A tyrosine, set on a helix next to an exposed strand, was the most distinctive residue of the site on this target, a PDZ domain-containing protein from Acidobacteriota. The binder was an antibody Fv, numbered here sequentially along each chain. Nothing was measured: the structures were modelled, and every effect on binding was a computed judgement of the interface.

Target sequence: MPSYADSSDGLKLDGVREGSPAEKAGLKAGDKVVKLAGRDVRNVYDYTQALSEMKAGQEYEVEVLRDGQRLTFKITPAVRK

Starting design: VH: EVQLVESGGGLVQPGGSLRLSCAASGFTFGKTSMHWVRQAPGKGLEWVAAIALLLRNTYYADSVKGRFTISADTSKNTAYLQMNSLRAEDTAVYYCSRIHDPNLTMVWGQGTLVTVSS VL: DIQMTQSPSSLSASVGDRVTITCRASQDISRFVAWYQQKPGKAPKLLIYSADKLESGVPSRFSGSRSGTDFTLTISSLQPEDFATYYCQQQNNYTTTFGQGTKVEIK

Folding the sequences together gives this model.
Amino acid sequence: MPSYADSSDGLKLDGVREGSPAEKAGLKAGDKVVKLAGRDVRNVYDYTQALSEMKAGQEYEVEVLRDGQRLTFKITPAVRK
Amino acid sequence: EVQLVESGGGLVQPGGSLRLSCAASGFTFGKTSMHWVRQAPGKGLEWVAAIALLLRNTYYADSVKGRFTISADTSKNTAYLQMNSLRAEDTAVYYCSRIHDPNLTMVWGQGTLVTVSS
Amino acid sequence: DIQMTQSPSSLSASVGDRVTITCRASQDISRFVAWYQQKPGKAPKLLIYSADKLESGVPSRFSGSRSGTDFTLTISSLQPEDFATYYCQQQNNYTTTFGQGTKVEIK
Repeated sequence: MPSYADSSDGLKLDGVREGSPAEKAGLKAGDKVVKLAGRDVRNVYDYTQALSEMKAGQEYEVEVLRDGQRLTFKITPAVRK
Repeated sequence: EVQLVESGGGLVQPGGSLRLSCAASGFTFGKTSMHWVRQAPGKGLEWVAAIALLLRNTYYADSVKGRFTISADTSKNTAYLQMNSLRAEDTAVYYCSRIHDPNLTMVWGQGTLVTVSS
Repeated sequence: DIQMTQSPSSLSASVGDRVTITCRASQDISRFVAWYQQKPGKAPKLLIYSADKLESGVPSRFSGSRSGTDFTLTISSLQPEDFATYYCQQQNNYTTTFGQGTKVEIK
């Protein structure tokens, strides 16, 4: 089987808003999200399902593929709007 | 029921700016994503931009990168498209849409016309 | 970006004909395709989602199918109100690209 880095699976990030939870976590344009809040992310629907289970102000792990490496970051959705 | 209503369209000169709004009713922003899609007169549908609301990751078509900014204010239940450095080819009806909601069906607004002309 | 190559660009058919429109995705997008009908001056109307699921209120003469990266919209018996332009849209990511559209004209 190809490695996960060789797959089309995952959700690519094209950009993150300045000051957003994604930026503060260290996510960058070009990252491919492969796991979020304990859920494997193969596509946008896995991603949106993970979002539906997340709560503002709580810390979660996010795993991405960046330049062929799997990296893990901690992300906290904003409490304030 | 569930509605999306676009506003802010109008006539603007090349190089100008315009901000479009997409007001939602019948559901509350928070964890969904919002999209802008446009259609130039007599042409097909072109996806423009998206924002995933909770984590605020954003996406732009190459034709608008660096000129357009998508944003949202969940306290006002409204998404926005800030359009700068407008060009004649940006003339289109702009629709907003909710597409990737795990629990709710897709919704489209009725569109707002942007005309970029001297 | 994922390209959706839609064909044909246009077709003419008679009332009662079976009409088939296809989209081919440039990569695997699973079942995540929607089909829309658009009439002049109106917003697109959703017909089919998730490749083959009929939206509520849409007549059963509309159907969708998938074979690998090939997606098909079928109208089993064309009606006069079906003259419109049809679009596919891939929804496998947030850059939800559209096919070029197919104009269906009724003879």

That tyrosine, target Y47, initially met heavy-chain N57 and light-chain Y94. In CDR-H2, heavy-chain residues 56 to 59 ran along the target from K12 to R17, while heavy-chain L54 and L55 lay against target L51 and P77. CDR-H3 and the light chain gathered around target V44 and Y45.

The binder with heavy-chain N57->D and H100->D was predicted to underperform the starting design, which remained the incumbent. N57 had hydrogen-bonded to target Y47 and touched L13, while H100 had rested on target V44 and Y45. The variant could not be placed reliably. Carboxylates may have been costly to desolvate on these largely nonpolar surfaces, but neither mutation was tested alone.

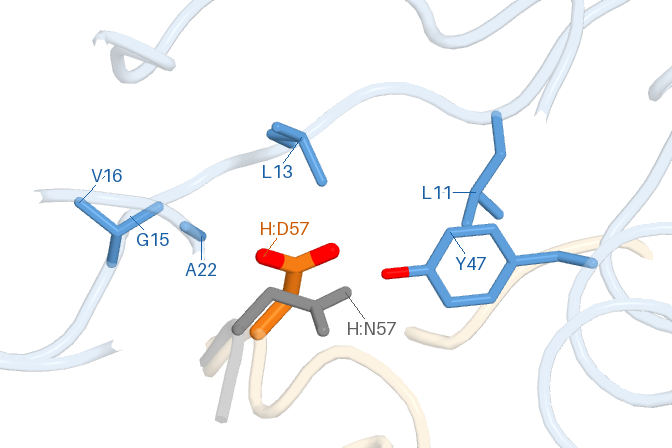
Heavy-chain N57->D is laid onto the earlier pose, with the old side chain gray, the new one orange, and target residues including L13 and Y47 blue. Each close-up shows one of several predicted models, with close polar atoms joined by dashes; the description keeps to bonds found in a majority of the models.

In the heavy-chain Y59->L variant, the computed binding was weaker than in the incumbent. The tyrosine had lain across target K12, L13 and D14 and hydrogen-bonded to the K12 backbone. Leucine offers neither a flat ring nor a hydroxyl, which may explain the loss, although no dependable pose emerged to confirm it.

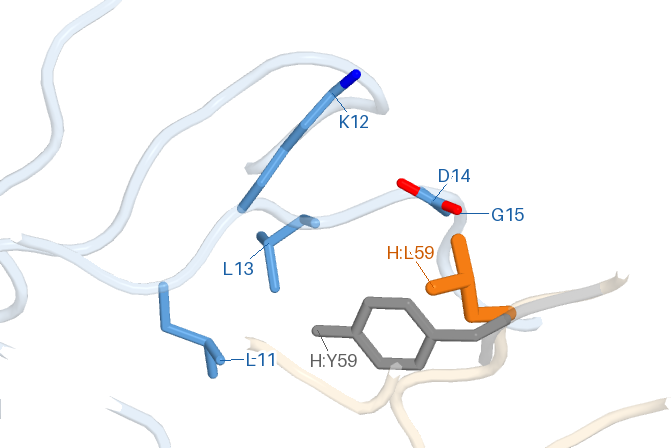
Heavy-chain Y59->L is superimposed on the earlier pose beside target K12, L13 and D14.

Carrying heavy-chain Y59->F and light-chain F32->Q, the binder was expected to attach less firmly. The first mutation removed the hydroxyl available to the target K12 backbone, and the second removed the ring that had leaned on target Y45. Either could have mattered, and the new pose was too uncertain to interpret.

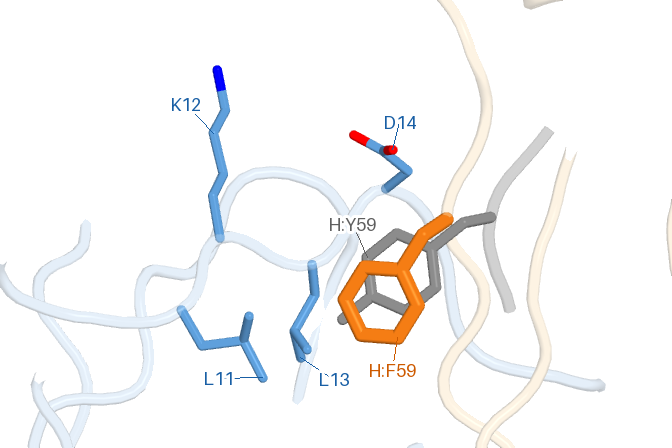
Heavy-chain Y59->F is shown with target L11 through D14.

The binder with heavy-chain R56->H and T58->R fell below the incumbent in predicted binding. R56 and T58 had made main-chain hydrogen bonds with target R17 and G15 respectively, and both had touched R17. Again there was no trustworthy pose. A new arginine beside target R17 might have been repelled, but the histidine could also have contributed.

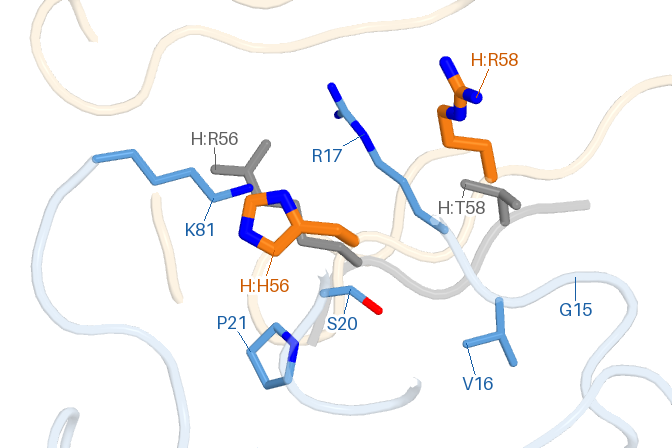
Heavy-chain R56->H and T58->R appear near target G15, V16, R17 and S20.

With heavy-chain D101->S and light-chain N93->Q, the modelled association was stronger, and this variant became the incumbent. D101 had made no consistent contact, whereas serine settled against target T48. N93 had only grazed target L11 and V44; glutamine, one methylene longer, lay against L11 and hydrogen-bonded to the target G10 backbone. Heavy-chain K31 lost its packing against target S52, a loss that either new contact might have outweighed.

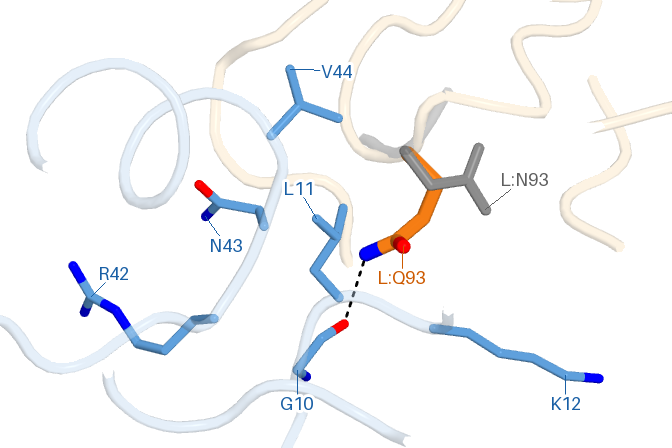
Light-chain N93->Q is shown among target G10, L11 and V44.

Carrying heavy-chain N57->L, the binder was predicted to hold the target less firmly. Asparagine's hydrogen bond to target Y47 and its contact with L13 disappeared, leucine found no stable partner, and the binder adopted a different pose. This single mutation suggested that the position needed a small polar group able to meet the tyrosine hydroxyl.

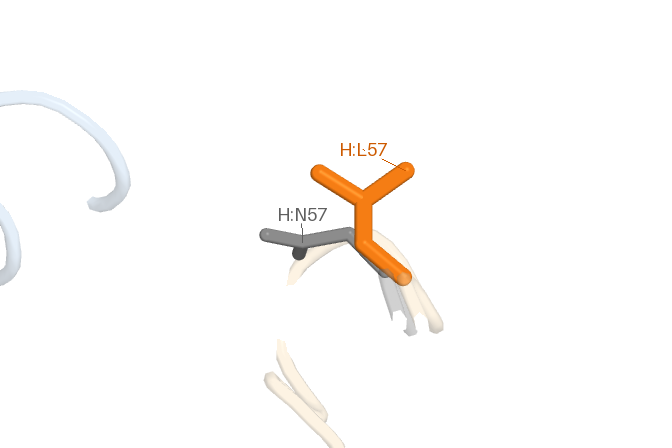
Heavy-chain N57->L is shown with the old binder laid onto the new pose, where no target residue is near enough to draw.

The binder with heavy-chain A52->E and L53->T was computed to outbind the incumbent, and both mutations were kept. Alanine had made no lasting contact, but the longer glutamate reached target Y47 and L51. Position 53 stayed out of steady contact, making E52 the likelier contributor, though it was not isolated. Light-chain D28 gained a backbone hydrogen bond to target S7, while heavy-chain R56 lost its hold on target R17 and S20.

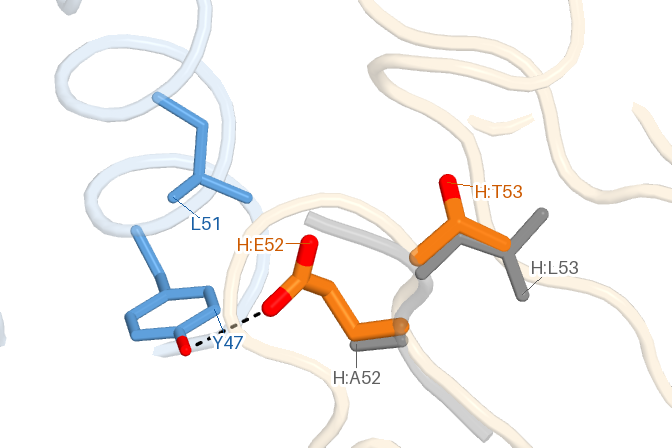
Heavy-chain A52->E and L53->T are drawn with target Y47 and L51.

In the heavy-chain R56->G variant, predicted binding was far stronger, making it the new incumbent. The arginine had by then only brushed target R17, S20 and P21. Glycine restored the main-chain hydrogen bond with R17, the backbone of heavy-chain L55 gained bonds to target S20 and A22, and heavy-chain I51 met target R17. Contacts from heavy-chain Y59 to target D14, and from light-chain D28 and Q93 to target S7 and K12, were lost. Glycine tolerates backbone angles that strain other residues, so it probably let the loop seat more closely.

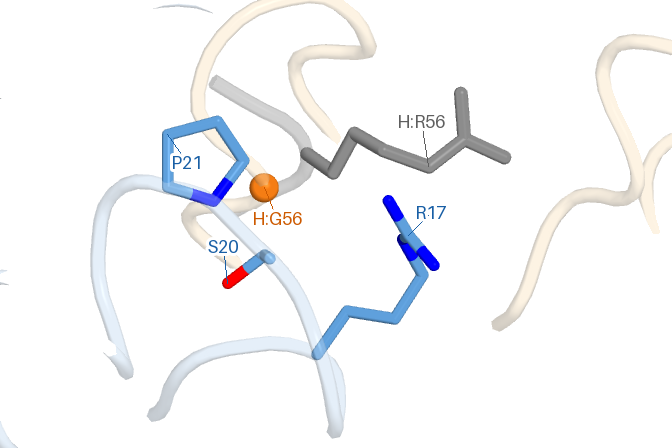
Heavy-chain R56->G is shown beside target R17, S20 and P21.

Carrying heavy-chain K31->L and L54->T, the binder was expected to attach about as firmly, and the incumbent stayed. L31 touched target L51 and S52 but lacked lysine's hydrogen bonds to the S52 and M54 backbone. T54 kept target L51 and let go of P77. Heavy-chain L55 and L104 also lost touch with target M54 and V44 respectively. The contacts did not explain why these losses cost so little.

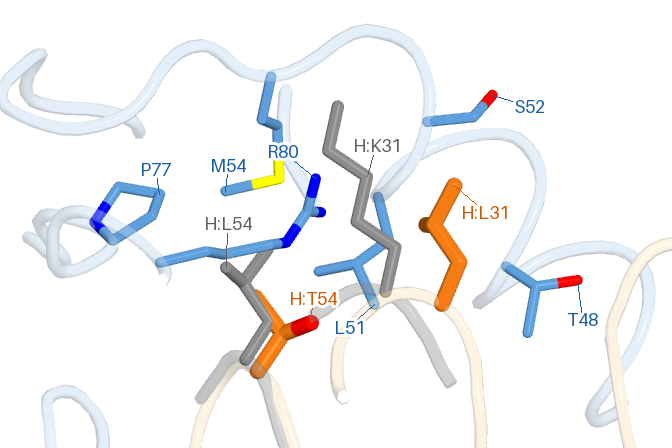
Heavy-chain K31->L and L54->T appear with target L51, S52, M54 and P77.

The binder with heavy-chain T58->S and Y59->L was predicted to underperform the incumbent by a wide margin. Serine preserved threonine's hydrogen bonds to target D14 and G15. Leucine, however, touched only target D14, where tyrosine had covered K12 and L13. Together with the earlier Y59->L result, this pointed to the missing tyrosine, without excluding a cost from serine.

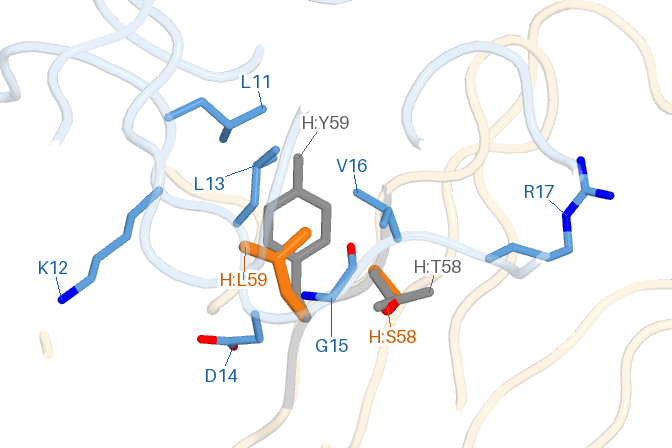
Heavy-chain T58->S and Y59->L are shown along target L11 through R17.

In the variant with heavy-chain N57->T and T58->L, the computed binding was stronger, and both were carried forward. T57, still small and polar, retained the contact with target L13 and the hydrogen bond to Y47. L58 kept the main-chain pairing with target D14 and G15, trading a side-chain hydrogen bond for packing across G15, V16 and R17. Heavy-chain Y59 picked up target L11, while heavy-chain I51 and L104 lost target R17 and V44. Nonpolar cover over the paired backbones may have helped, though the mutations were not separated.

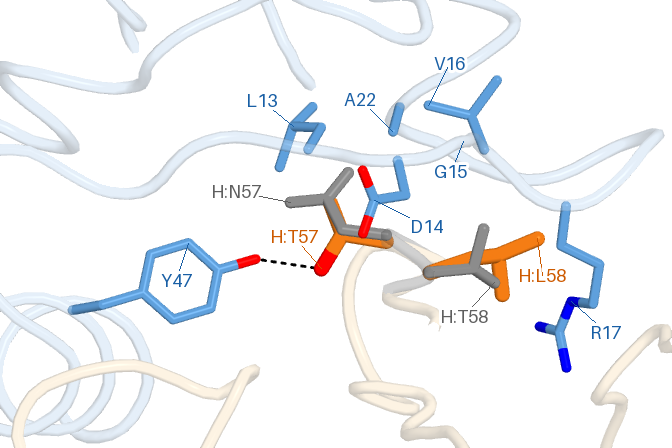
Heavy-chain N57->T and T58->L are drawn with target L13 through R17 and Y47.

Carrying light-chain R31->P and Q93->I, the binder was modelled as attaching less firmly. R31 had scarcely reached target Y45, and proline met target Y4 instead. Isoleucine touched target T48 but could not replace glutamine's hydrogen bond to G10. Light-chain N92 also lost its main-chain bond with target V44, and heavy-chain contacts along the strand shifted. The branched isoleucine or the rigid proline may have disturbed how the light chain sat.

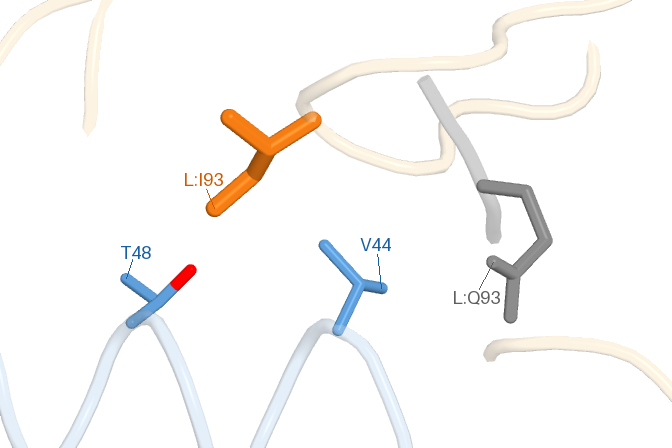
Light-chain Q93->I is shown near target V44 and T48, with the old binder laid onto the new pose.

The binder with heavy-chain L54->Y and light-chain N92->H roughly matched the incumbent in predicted binding and was not retained. Y54 kept target L51 and P77 and added hydrogen bonds to the backbone of M54 and A56. H92 preserved the main-chain bond with target V44 and also touched N43. The additions brought no evident benefit, perhaps because new hydrogen bonds must first displace those to water.

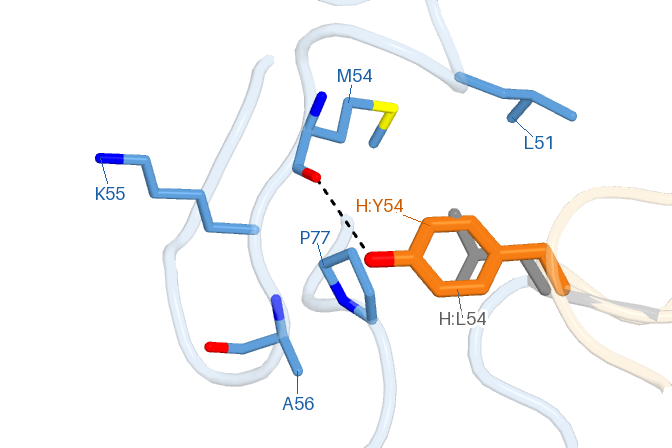
Heavy-chain L54->Y appears among target L51, M54, A56 and P77.

With heavy-chain G30->D and light-chain N92->L, the modelled binding was about as strong as in the incumbent, which stood. G30 had skimmed target R80, and aspartate found no regular partner. L92, like histidine before it, touched target N43 and kept the backbone bond with V44, suggesting that this position worked mainly through its main chain.

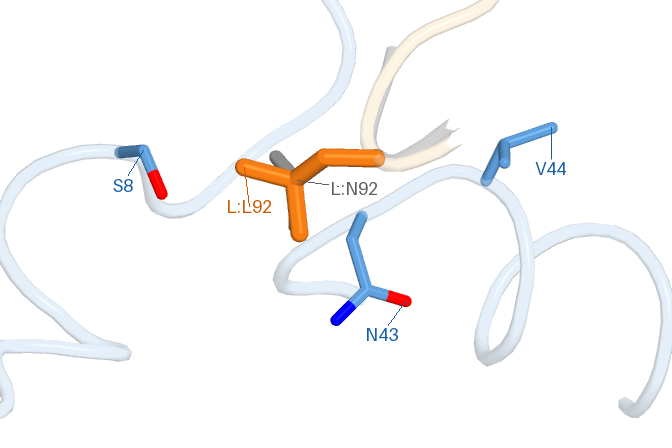
Light-chain N92->L is shown with target S8, N43 and V44.

Carrying heavy-chain G30->D and light-chain Q93->M, the binder was expected to attach with similar firmness, so neither mutation was kept. Position 30 remained at the fringe of target R80. Methionine gave up the hydrogen bond to target G10 and lay against N43, to which light-chain N92 gained a hydrogen bond. The G10 bond therefore seemed replaceable.

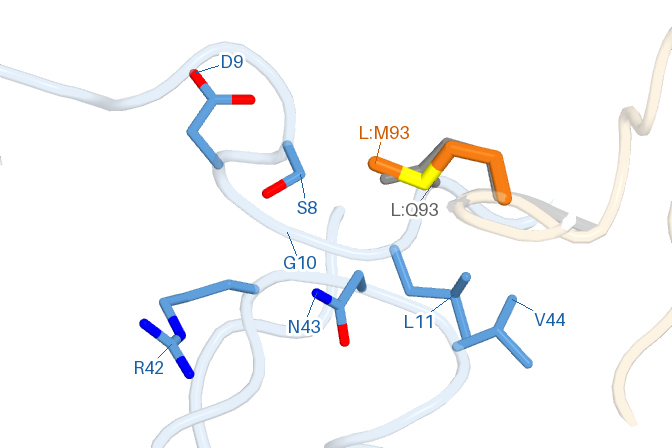
Light-chain Q93->M is drawn near target G10, L11 and N43.

The binder with heavy-chain I51->L was computed to be about level with the incumbent and did not replace it. Both isomers made only glancing contact with target R17, so moving the branch point apparently changed little at the interface.

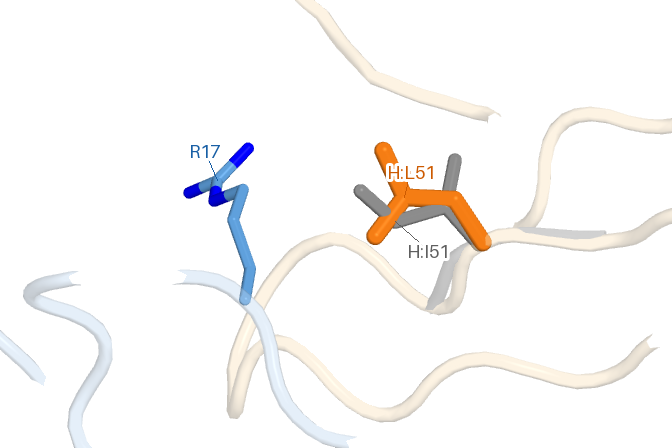
Heavy-chain I51->L is shown beside target R17.

In the variant with heavy-chain K31->W and L58->E, predicted binding was far weaker. Tryptophan exchanged lysine's hydrogen bonds for packing against target M54, P77 and V79. Glutamate lost leucine's cover of target G15 through R17 and the main-chain bond with D14, keeping only that with G15. Since lysine's bonds had earlier seemed dispensable, a charge at position 58 was the more plausible cause, although tryptophan's bulk could have contributed.

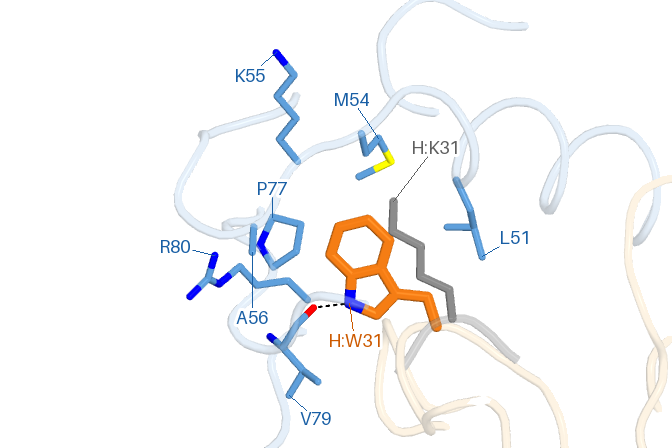
Heavy-chain K31->W appears with target M54, P77 and V79.

Carrying heavy-chain T57->D and L58->I, the binder was predicted to attach about as firmly, leaving the incumbent in place. Isoleucine reproduced leucine's contacts, and aspartate kept target L13 and the hydrogen bond to Y47 while also packing against that tyrosine. Heavy-chain E52 lost its own bond to target Y47 and heavy-chain Y59 lost target L11, whereas heavy-chain F29 and I51 gained target R80 and R17. Aspartate was thus tolerated here, so the earlier loss with N57->D may have reflected H100->D or the different surrounding loop.

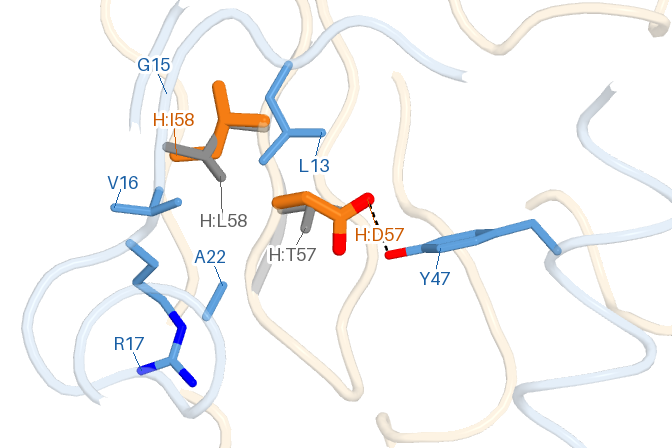
Heavy-chain T57->D and L58->I are shown with target L13, G15, V16, R17 and Y47.

The best design overall was the incumbent established by heavy-chain N57->T and T58->L. It also carried heavy-chain A52->E, L53->T, R56->G and D101->S, and light-chain N93->Q. It was predicted to bind far better than the starting design, with a confidently modelled interface.

Final design: VH: EVQLVESGGGLVQPGGSLRLSCAASGFTFGKTSMHWVRQAPGKGLEWVAAIETLLGTLYYADSVKGRFTISADTSKNTAYLQMNSLRAEDTAVYYCSRIHSPNLTMVWGQGTLVTVSS VL: DIQMTQSPSSLSASVGDRVTITCRASQDISRFVAWYQQKPGKAPKLLIYSADKLESGVPSRFSGSRSGTDFTLTISSLQPEDFATYYCQQQNQYTTTFGQGTKVEIK

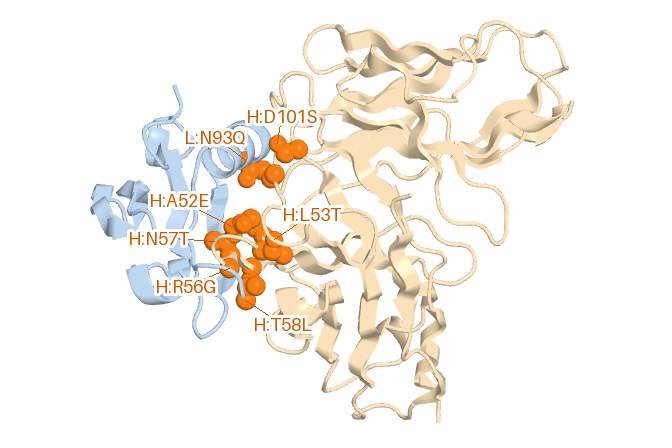
The whole final complex is shown with the target pale blue, the binder pale orange, and side chains that differ from the start as orange spheres.

The predictions favored a binder whose CDR-H2 paired its backbone with target D14, G15 and R17. On the heavy chain, that meant glycine at 56, the clearest single gain; a small polar residue at 57 to hydrogen-bond with target Y47; leucine or isoleucine at 58 to cover the strand; and tyrosine at 59 over target L11 through L13. Around these, heavy-chain L55 filled the hydrophobic patch at target L51, I75 and P77, heavy-chain E52 met target Y47, and heavy-chain S101 met target T48. The light chain supplied aromatic rings, F32 against target Y45 and Y94 against target V44 and Y47, plus a backbone bond from position 92 to target V44.

Heavy-chain 30, 51 and 54 and light-chain 92 accepted the substitutions tried without predicted gain. The predictions disfavored leucine at heavy-chain 57 or 59 and, less certainly because the mutations came in pairs, a charged residue at heavy-chain 58 or light-chain changes that broke the backbone bond to target V44.